User: The target is a YCII-related domain-containing protein: MKFLMLVFSDPARSSDEEPPVPIEQWVEEAYGSGKATDGDRLRPSAEARTIRRRDGEVRVTDGPATPAHVEIAGFDILECADMEEAIALAGRHPMATAGIIELRPAWPLDL
The starting antibody Fv, with each chain numbered sequentially, is: VH: QVQLVQSGGGLVQPGGSLRVSCAASGFKLRDYGMDWVRQAPGKGFEWVGRSFFQTTRWTTEYAASVRGRFTISRHTSEDLLYLELNTVKTEDTAVYFCARLEGPVWDYNAVLSPLGIWGQGTMVTVSS VL: DIQMTQSPSSVSASVGDRVIITCRASQGIYKYLAWYQQKPGRAPRLLIYDASKLESGVPSRFSGRGSGTEFTLTINSLQPEDFATYYCQQYYDEPTTFGGGTKVEIK

Predicted structure:
């Protein structure tokens, strides 16, 4: 199953809790095994552009499409057997400790 | 106590080479991005390069003025960072600082960090 | 490259004076600006980050403000230990760049 792993910074979180594994180890477990296939950091939401087409006209506005309480900071694409495996993998990521991780299962199109 | 202790440097002739060392204590080098920044006598600061964890691997970036001549290396298990200066020019004469990015590399926003911890600086003089 | 322009290049002031230092970016850098203090023969000390956040252990007489392209560092009541050179730094885009510095001298 494919999952979108969204990584959020949480400005309200103030903790010295140390992540359970170093980032290098998480990368080796996730990408080295093929359970993560792509990912990157994202630039701040203030650099986002929102694009709409209305009445045949493309309109571009500055900033994210939806104002967010927490900042999307990055993403990964996971290939796991099920949600349980995806949760176990995501839970070891340092940003599960320092921030917030959301897993969204992909819903494949039958094309 | 978090600190960076530098060593190396000194006098070198144009076209020569030398190495500046930076030892981390009170934190693990594997968790932080590191910059080299130089200050020519009586001048401001010029960024030299960065060692940082880019999503899946360690990367290095260099200022255009030093790219191809300088090399940053990490000996992460020993908490040592090096700057190797090769094919040096008189305009490379400066005090060289290692500095730590304040955010740890596992924080996705850490690249947008100031330099919170600085080494004491190492003088490099390029003179014939 | 983002050019950082500081003003003034130097200022003479008395103990107790309010000192204001300005830093201008050649393009928008949002809040990603730091201020450093450097005394002769020493490494810089981080004072302010993200334009306005005070680094731990820095006296509250230091404050920063601004966003976009215009930023200021204020020393609200100058003390003898504040005699130093001050630098701004943008860390919004590579290469990170520094202002030319402002030397604060006690008159």

Advisor: Every structure and binding outcome here comes from prediction rather than measurement.

User: The first trial is heavy T55Q+T56M+W58F. Thr55 hydrogen-bonds to target Asp40, Thr56 touches target Val27 and Tyr31, and Trp58 lies against and hydrogen-bonds to target Glu24. What happens?

Advisor: The combination is predicted to be harmful, so the starting design remains the current lead. No reliable binding arrangement emerges. Phenylalanine cannot donate tryptophan's hydrogen bond, which may matter, but the mutations cannot be judged separately.

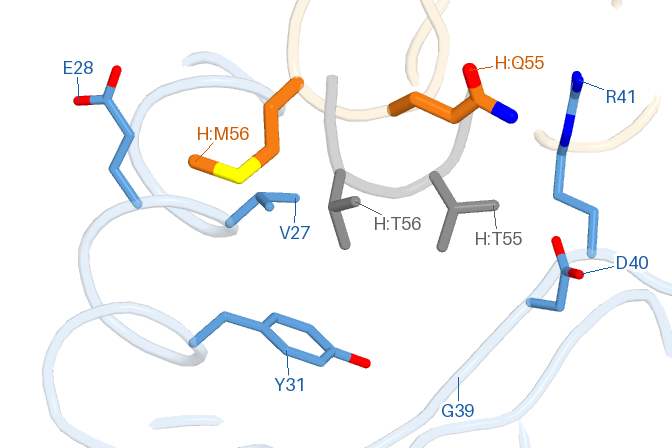
Heavy T55Q and T56M near target Val27, Tyr31 and Asp40, with old side chains gray, new ones orange and target residues blue. Throughout, dashed lines are the polar contacts of just the one model drawn; the text counts only contacts that most of the models share.

User: What about heavy T55V + light Y92L? Thr55 has its Asp40 bond, while light Tyr92 touches and hydrogen-bonds to target Glu47, and its backbone bonds to target Arg43.

Advisor: This design is expected to be a stronger binder and becomes the current lead. Heavy Val55 rests against target Gly39 and Asp40, light Leu92 meets target Pro44, and light Asp93 gains a salt bridge to Arg43. Nonpolar contact and the new charge pair may outweigh the lost hydrogen bonds, though the credit belongs to both mutations together.

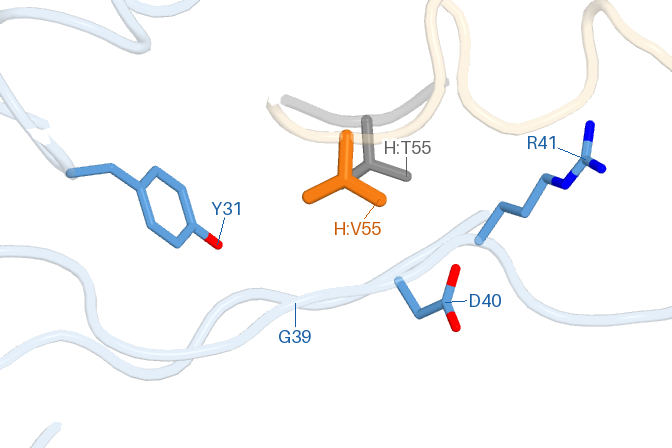
Heavy T55V beside target Gly39, Asp40 and Arg41.

User: Next is heavy T56W+W58R. Thr56 touches target Val27 and Tyr31, and Trp58 hydrogen-bonds to target Glu24.

Advisor: The pair is predicted to be very harmful and is dropped. The complex cannot be modelled with confidence. Arginine could in principle pair with Glu24, but tryptophan at 56 may be too bulky against that helix; the cause is unresolved.

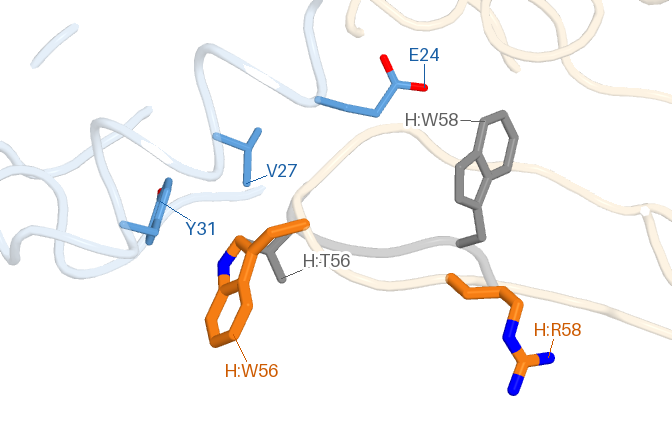
Heavy T56W and W58R with target Glu24, Val27 and Tyr31.

User: And heavy Y108K + light Y32L? Light Tyr32 touches target Pro44. Heavy Tyr108, in CDR-H3, sits among target Val7, Asp40, Arg41, Ala73, Gly74, His93 and Met95, hydrogen-bonding to Asp76 and His93.

Advisor: A weaker binder is expected, so neither mutation stays. Its placement on the target is uncertain. Both changes remove aromatic rings, and losing the well-enclosed Tyr108 is a plausible cause.

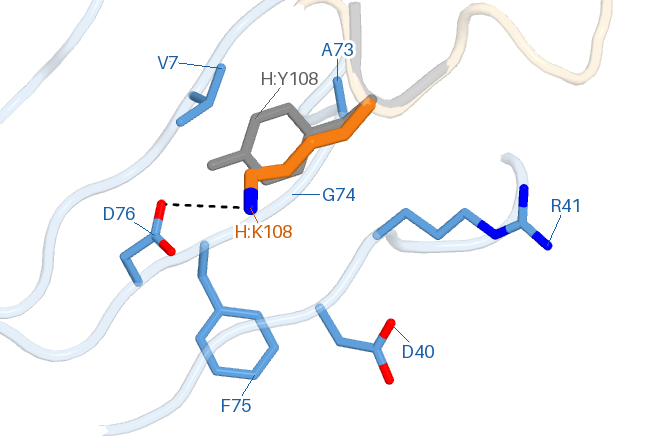
Heavy Y108K among target Val7, Arg41, Ala73 and Asp76.

User: Suppose the trial is heavy Y108K + light Y30E. Tyr108 has those same contacts, and light Tyr30 lies against target Ala46 and Glu47.

Advisor: This is predicted to be harmful and is set aside. Lys108 forms a salt bridge with target Asp76 and bonds to the Phe75 backbone, but misses Val7, His93 and Met95. Light Glu30 touches target Pro44 and Ala46, yet both it and light Asp93 sit near the similarly charged Glu47. Poorer filling, repulsion or both could outweigh the salt bridge.

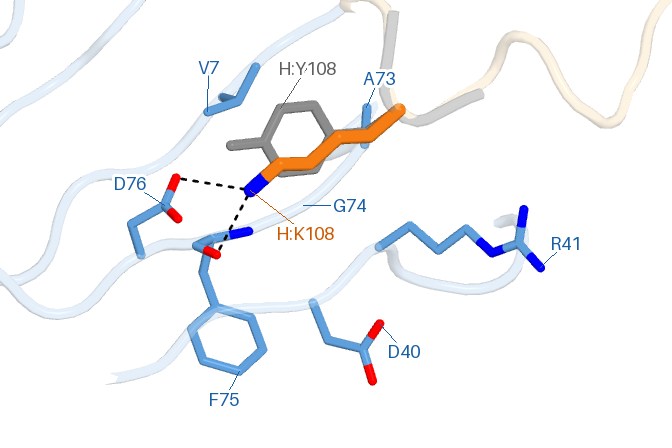
Heavy Y108K with target Val7, Phe75 and Asp76.

User: What does heavy Y108V do alone, replacing the ring that bonds to target Asp76 and His93?

Advisor: It is expected to give a much weaker binder and is discarded. No dependable structure of the complex results. Valine is short and has no polar group, so it probably neither fills the pocket nor satisfies its hydrogen-bonding partners.

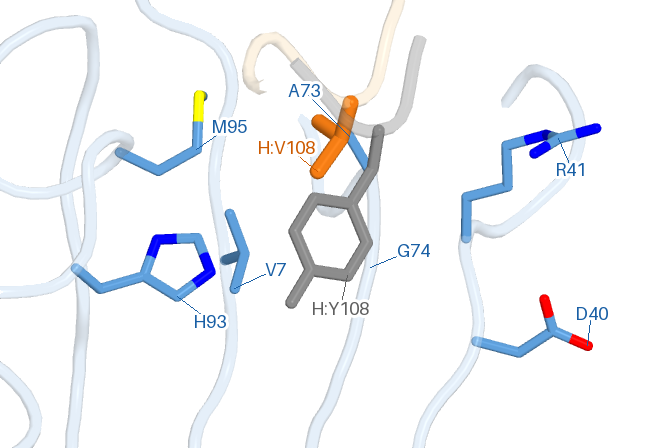
Heavy Y108V amid target Val7, Ala73, His93 and Met95.

User: How about heavy V55I, where valine touches target Gly39 and Asp40?

Advisor: The mutation is predicted to be harmless, with no clear gain, so the current lead keeps valine. Isoleucine touches the same residues, suggesting that its extra carbon fits but finds nothing more to grip.

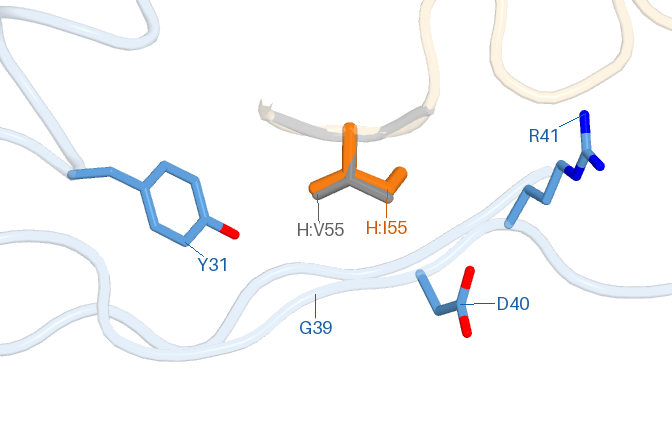
Heavy V55I next to target Gly39 and Asp40.

User: Now heavy Y108H, at the tyrosine that spans target Val7, Asp76, His93 and Met95?

Advisor: Histidine is predicted to be harmful, and tyrosine stays. His108 retains the Asp76 hydrogen bond and contact with target Val7, Arg41, Ala73 and Gly74, but loses Asp40, His93 and Met95. The smaller ring apparently does only part of tyrosine's job.

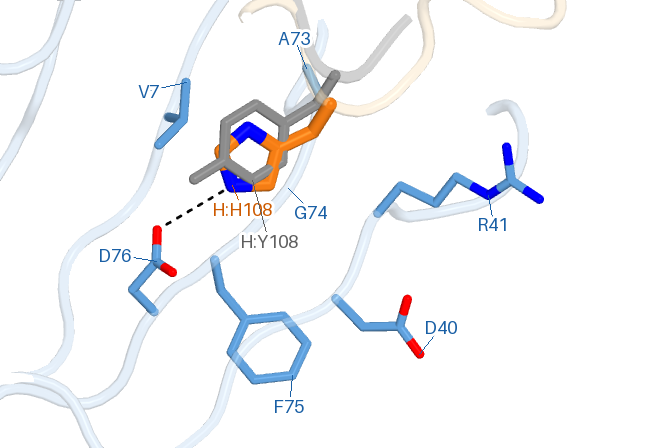
Heavy Y108H with target Val7, Arg41, Gly74 and Asp76.

User: The next trial is heavy W106Y. Trp106 lies against target Pro19, Ile23, Pro94 and Met95.

Advisor: This mutation is predicted to be helpful and joins the current lead. Tyr106 keeps Pro19, Ile23 and Pro94, and touches Ala98 in place of Met95. A smaller aromatic may sit more comfortably on this nonpolar patch, though such similar contacts do not really explain the gain.

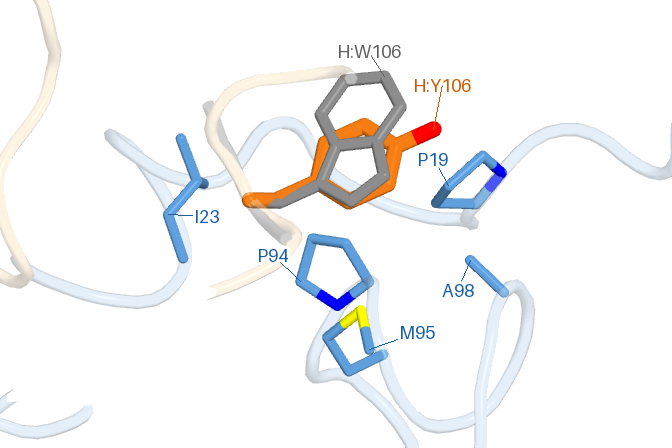
Heavy W106Y among target Pro19, Ile23, Pro94, Met95 and Ala98.

User: What about heavy P104K+D107G+V111D? Pro104 has no consistent contact, Asp107 touches target Met95, and Val111 touches target Arg41.

Advisor: Together they are expected to make a stronger binder, and all are carried forward. Asp111 forms a salt bridge with Arg41, Gly107 just grazes target Ala73 and Met95, and Lys104 makes no lasting contact. Heavy Asn109 trades its hydrogen bond to target Ser9 for one to the Leu42 backbone. The charge pair is an appealing explanation, but this trial does not isolate it.

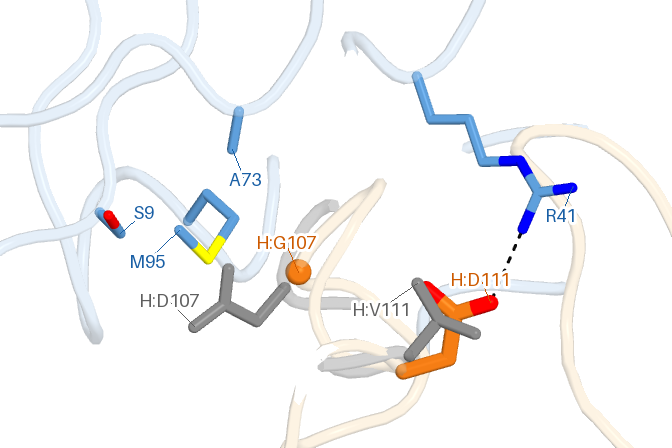
Heavy D107G and V111D near target Arg41, Ala73 and Met95.

User: Then heavy Y108S + light Y30W+Y32I? Heavy Tyr108 occupies its pocket, light Tyr30 touches target Ala46 and Glu47, and light Tyr32 touches target Pro44.

Advisor: The set is predicted to be severely harmful and is not kept. The antibody has no trustworthy position on the target. Tiny serine probably leaves the pocket empty, consistent with the valine result, so little can be inferred about the light mutations.

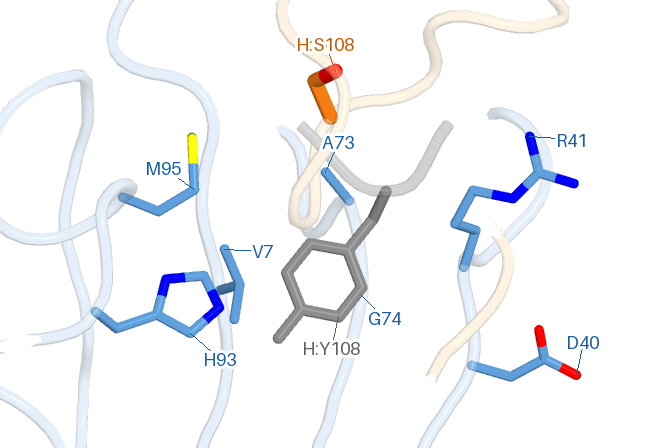
Heavy Y108S with target Val7, Ala73, His93 and Met95.

User: Consider heavy N109R + light Y30F+L92Y. On the target, Asn109 bonds to the Leu42 backbone and touches Ala73, Tyr30 meets Ala46 and Glu47, and Leu92 meets Pro44.

Advisor: A far weaker binder is expected, leaving the current lead unchanged. Arg109 reaches target Pro44 and forms a salt bridge with Glu71, Phe30 keeps tyrosine's contacts, and Tyr92 recovers its bonds to Arg43 and Glu47. However, the Leu42 bond disappears, and heavy Gln54 and Val55 lose target Arg41. The long arginine may displace the loop, although the light mutations could also contribute.

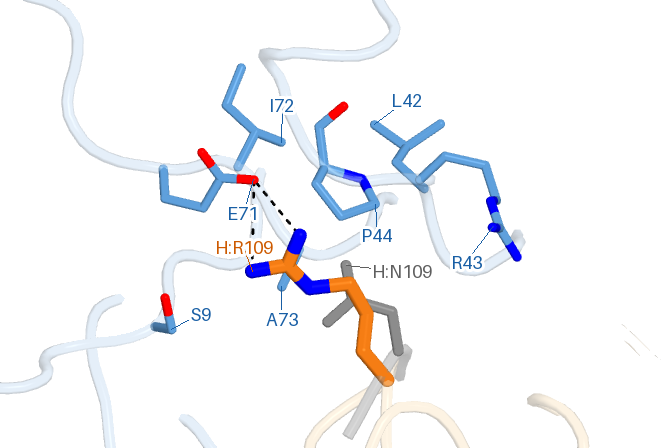
Heavy N109R near target Leu42, Pro44, Glu71 and Ala73.

User: What happens with heavy G107F, where glycine only brushes target Ala73 and Met95?

Advisor: Phenylalanine is predicted to be harmful, so glycine remains. The ring contacts target Met95 and Ala98, but heavy Gln54 loses its hydrogen bond to target Arg41, and Val55 loses touch with that arginine. Bulk here may shift the binder or prevent a loop shape that glycine allows.

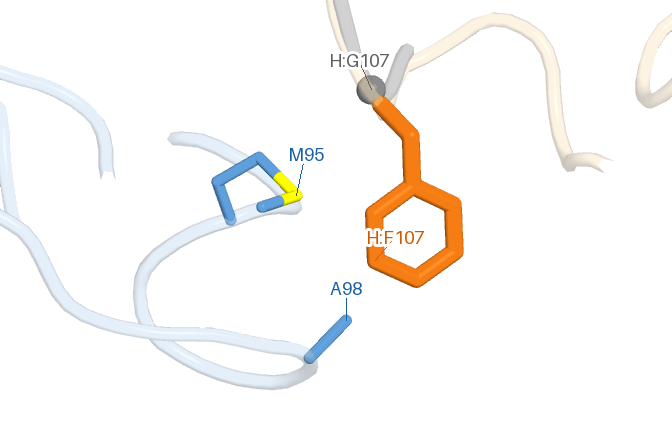
Heavy G107F beside target Met95 and Ala98.

User: And heavy D111H, at the aspartate that forms a salt bridge with target Arg41?

Advisor: That design is expected to be a much weaker binder, and aspartate is retained. His111 touches Arg41 without pairing charges. Heavy Gln54 and Val55 also lose their Arg41 contacts, and Tyr108 lies less closely against target Asp76. The negative charge probably holds the arginine where its other partners can reach it.

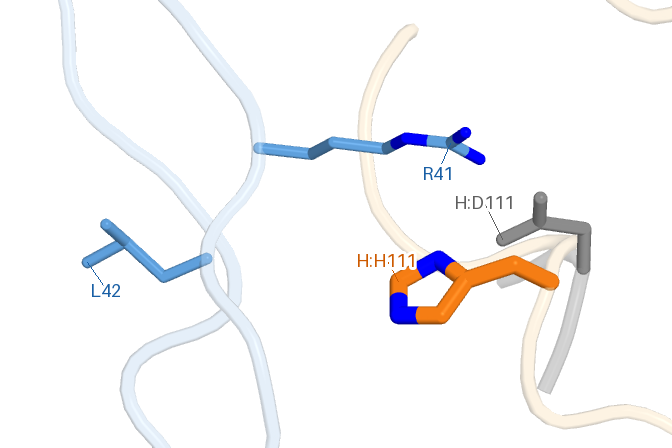
Heavy D111H with target Arg41 and Leu42.

User: How does heavy Q54D fare? Gln54 lies against target Arg41 and hydrogen-bonds to it.

Advisor: The change is predicted to be harmful and is left out. Asp54 makes no salt bridge with Arg41 and instead sits near target Asp40. Losing the hydrogen bond while bringing negative charges together is the likely cost.

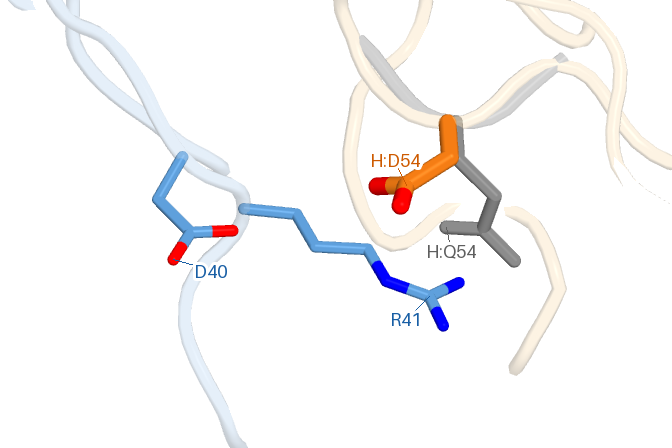
Heavy Q54D near target Asp40 and Arg41.

User: What about heavy E102Q? Glu102 has no regular contact with the target.

Advisor: It is predicted to be harmless but brings no benefit, so glutamate stays. Gln102 also makes no persistent contact, suggesting that this charge matters little to the interface.

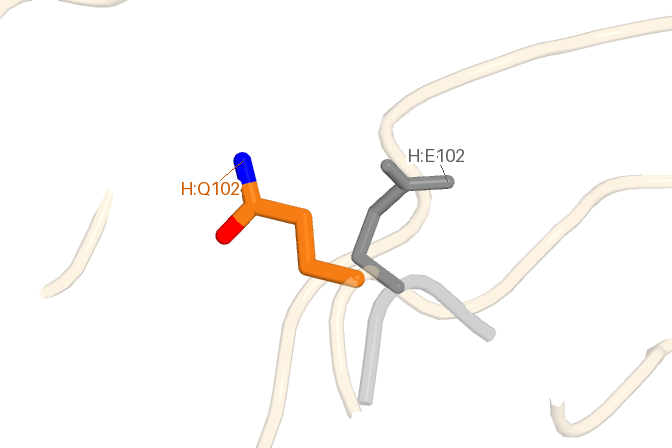
Heavy E102Q, with no target residue near enough to draw.

User: And light L92D, where leucine rests against target Pro44?

Advisor: Aspartate is predicted to be strongly harmful and is not adopted. It gains a salt bridge and a backbone hydrogen bond to target Arg43, but gives up Pro44 and sits close to the negative Glu47. Light Tyr30 loses Glu47, and heavy Gln54 and Val55 lose target Arg41. Repulsion and lost nonpolar contact probably outweigh the new bonds.

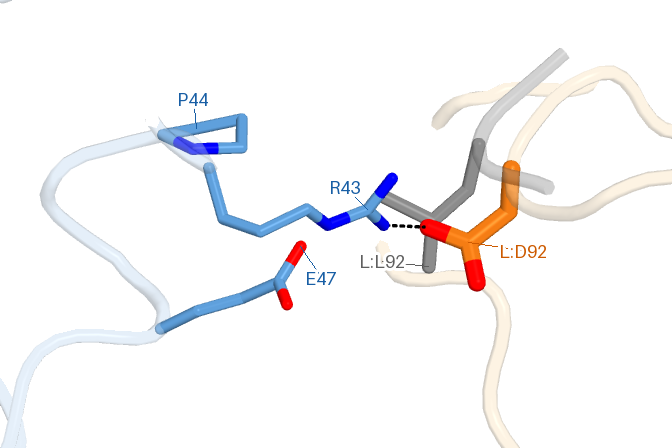
Light L92D among target Arg43, Pro44 and Glu47.

User: Which design is best overall, and what does this target want?

Advisor: The best carries heavy T55V+P104K+W106Y+D107G+V111D and light Y92L. It is expected to be a far stronger binder than the start, with a confidently modelled interface.

Its sequence is: VH: QVQLVQSGGGLVQPGGSLRVSCAASGFKLRDYGMDWVRQAPGKGFEWVGRSFFQVTRWTTEYAASVRGRFTISRHTSEDLLYLELNTVKTEDTAVYFCARLEGKVYGYNADLSPLGIWGQGTMVTVSS VL: DIQMTQSPSSVSASVGDRVIITCRASQGIYKYLAWYQQKPGRAPRLLIYDASKLESGVPSRFSGRGSGTEFTLTINSLQPEDFATYYCQQYLDEPTTFGGGTKVEIK

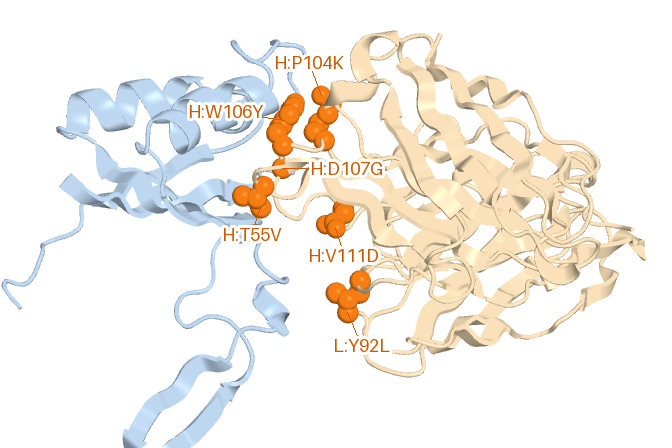
The whole final complex, with the target pale blue, the binder pale orange and side chains that differ from the start as orange spheres.

The predictions favor an interface built around heavy Tyr108, whose ring fills the pocket by target Val7, Ala73 and Met95 while it hydrogen-bonds to Asp76 and His93. Every design replacing it fares worse. They also favor surrounding target Arg41 with a negative charge at heavy 111, a neutral hydrogen-bonding glutamine at 54, and valine or isoleucine at 55.

Elsewhere on the heavy chain, they prefer tyrosine to tryptophan at 106 and glycine to phenylalanine at 107. Heavy Thr56, Trp58 and Asn109 and light Tyr30 and Tyr32 seem worth keeping, though they change only in combinations. On the light chain, the favored arrangement has nonpolar Leu92 against target Pro44 and Asp93 paired with Arg43.

The predictions disfavor shrinking heavy 108, adding bulk at heavy 107, and placing acids at heavy 54 or light 92, where the target's Asp40 and Glu47 lie close. A new salt bridge appears to help only when the surrounding contacts survive and no like charge sits beside it.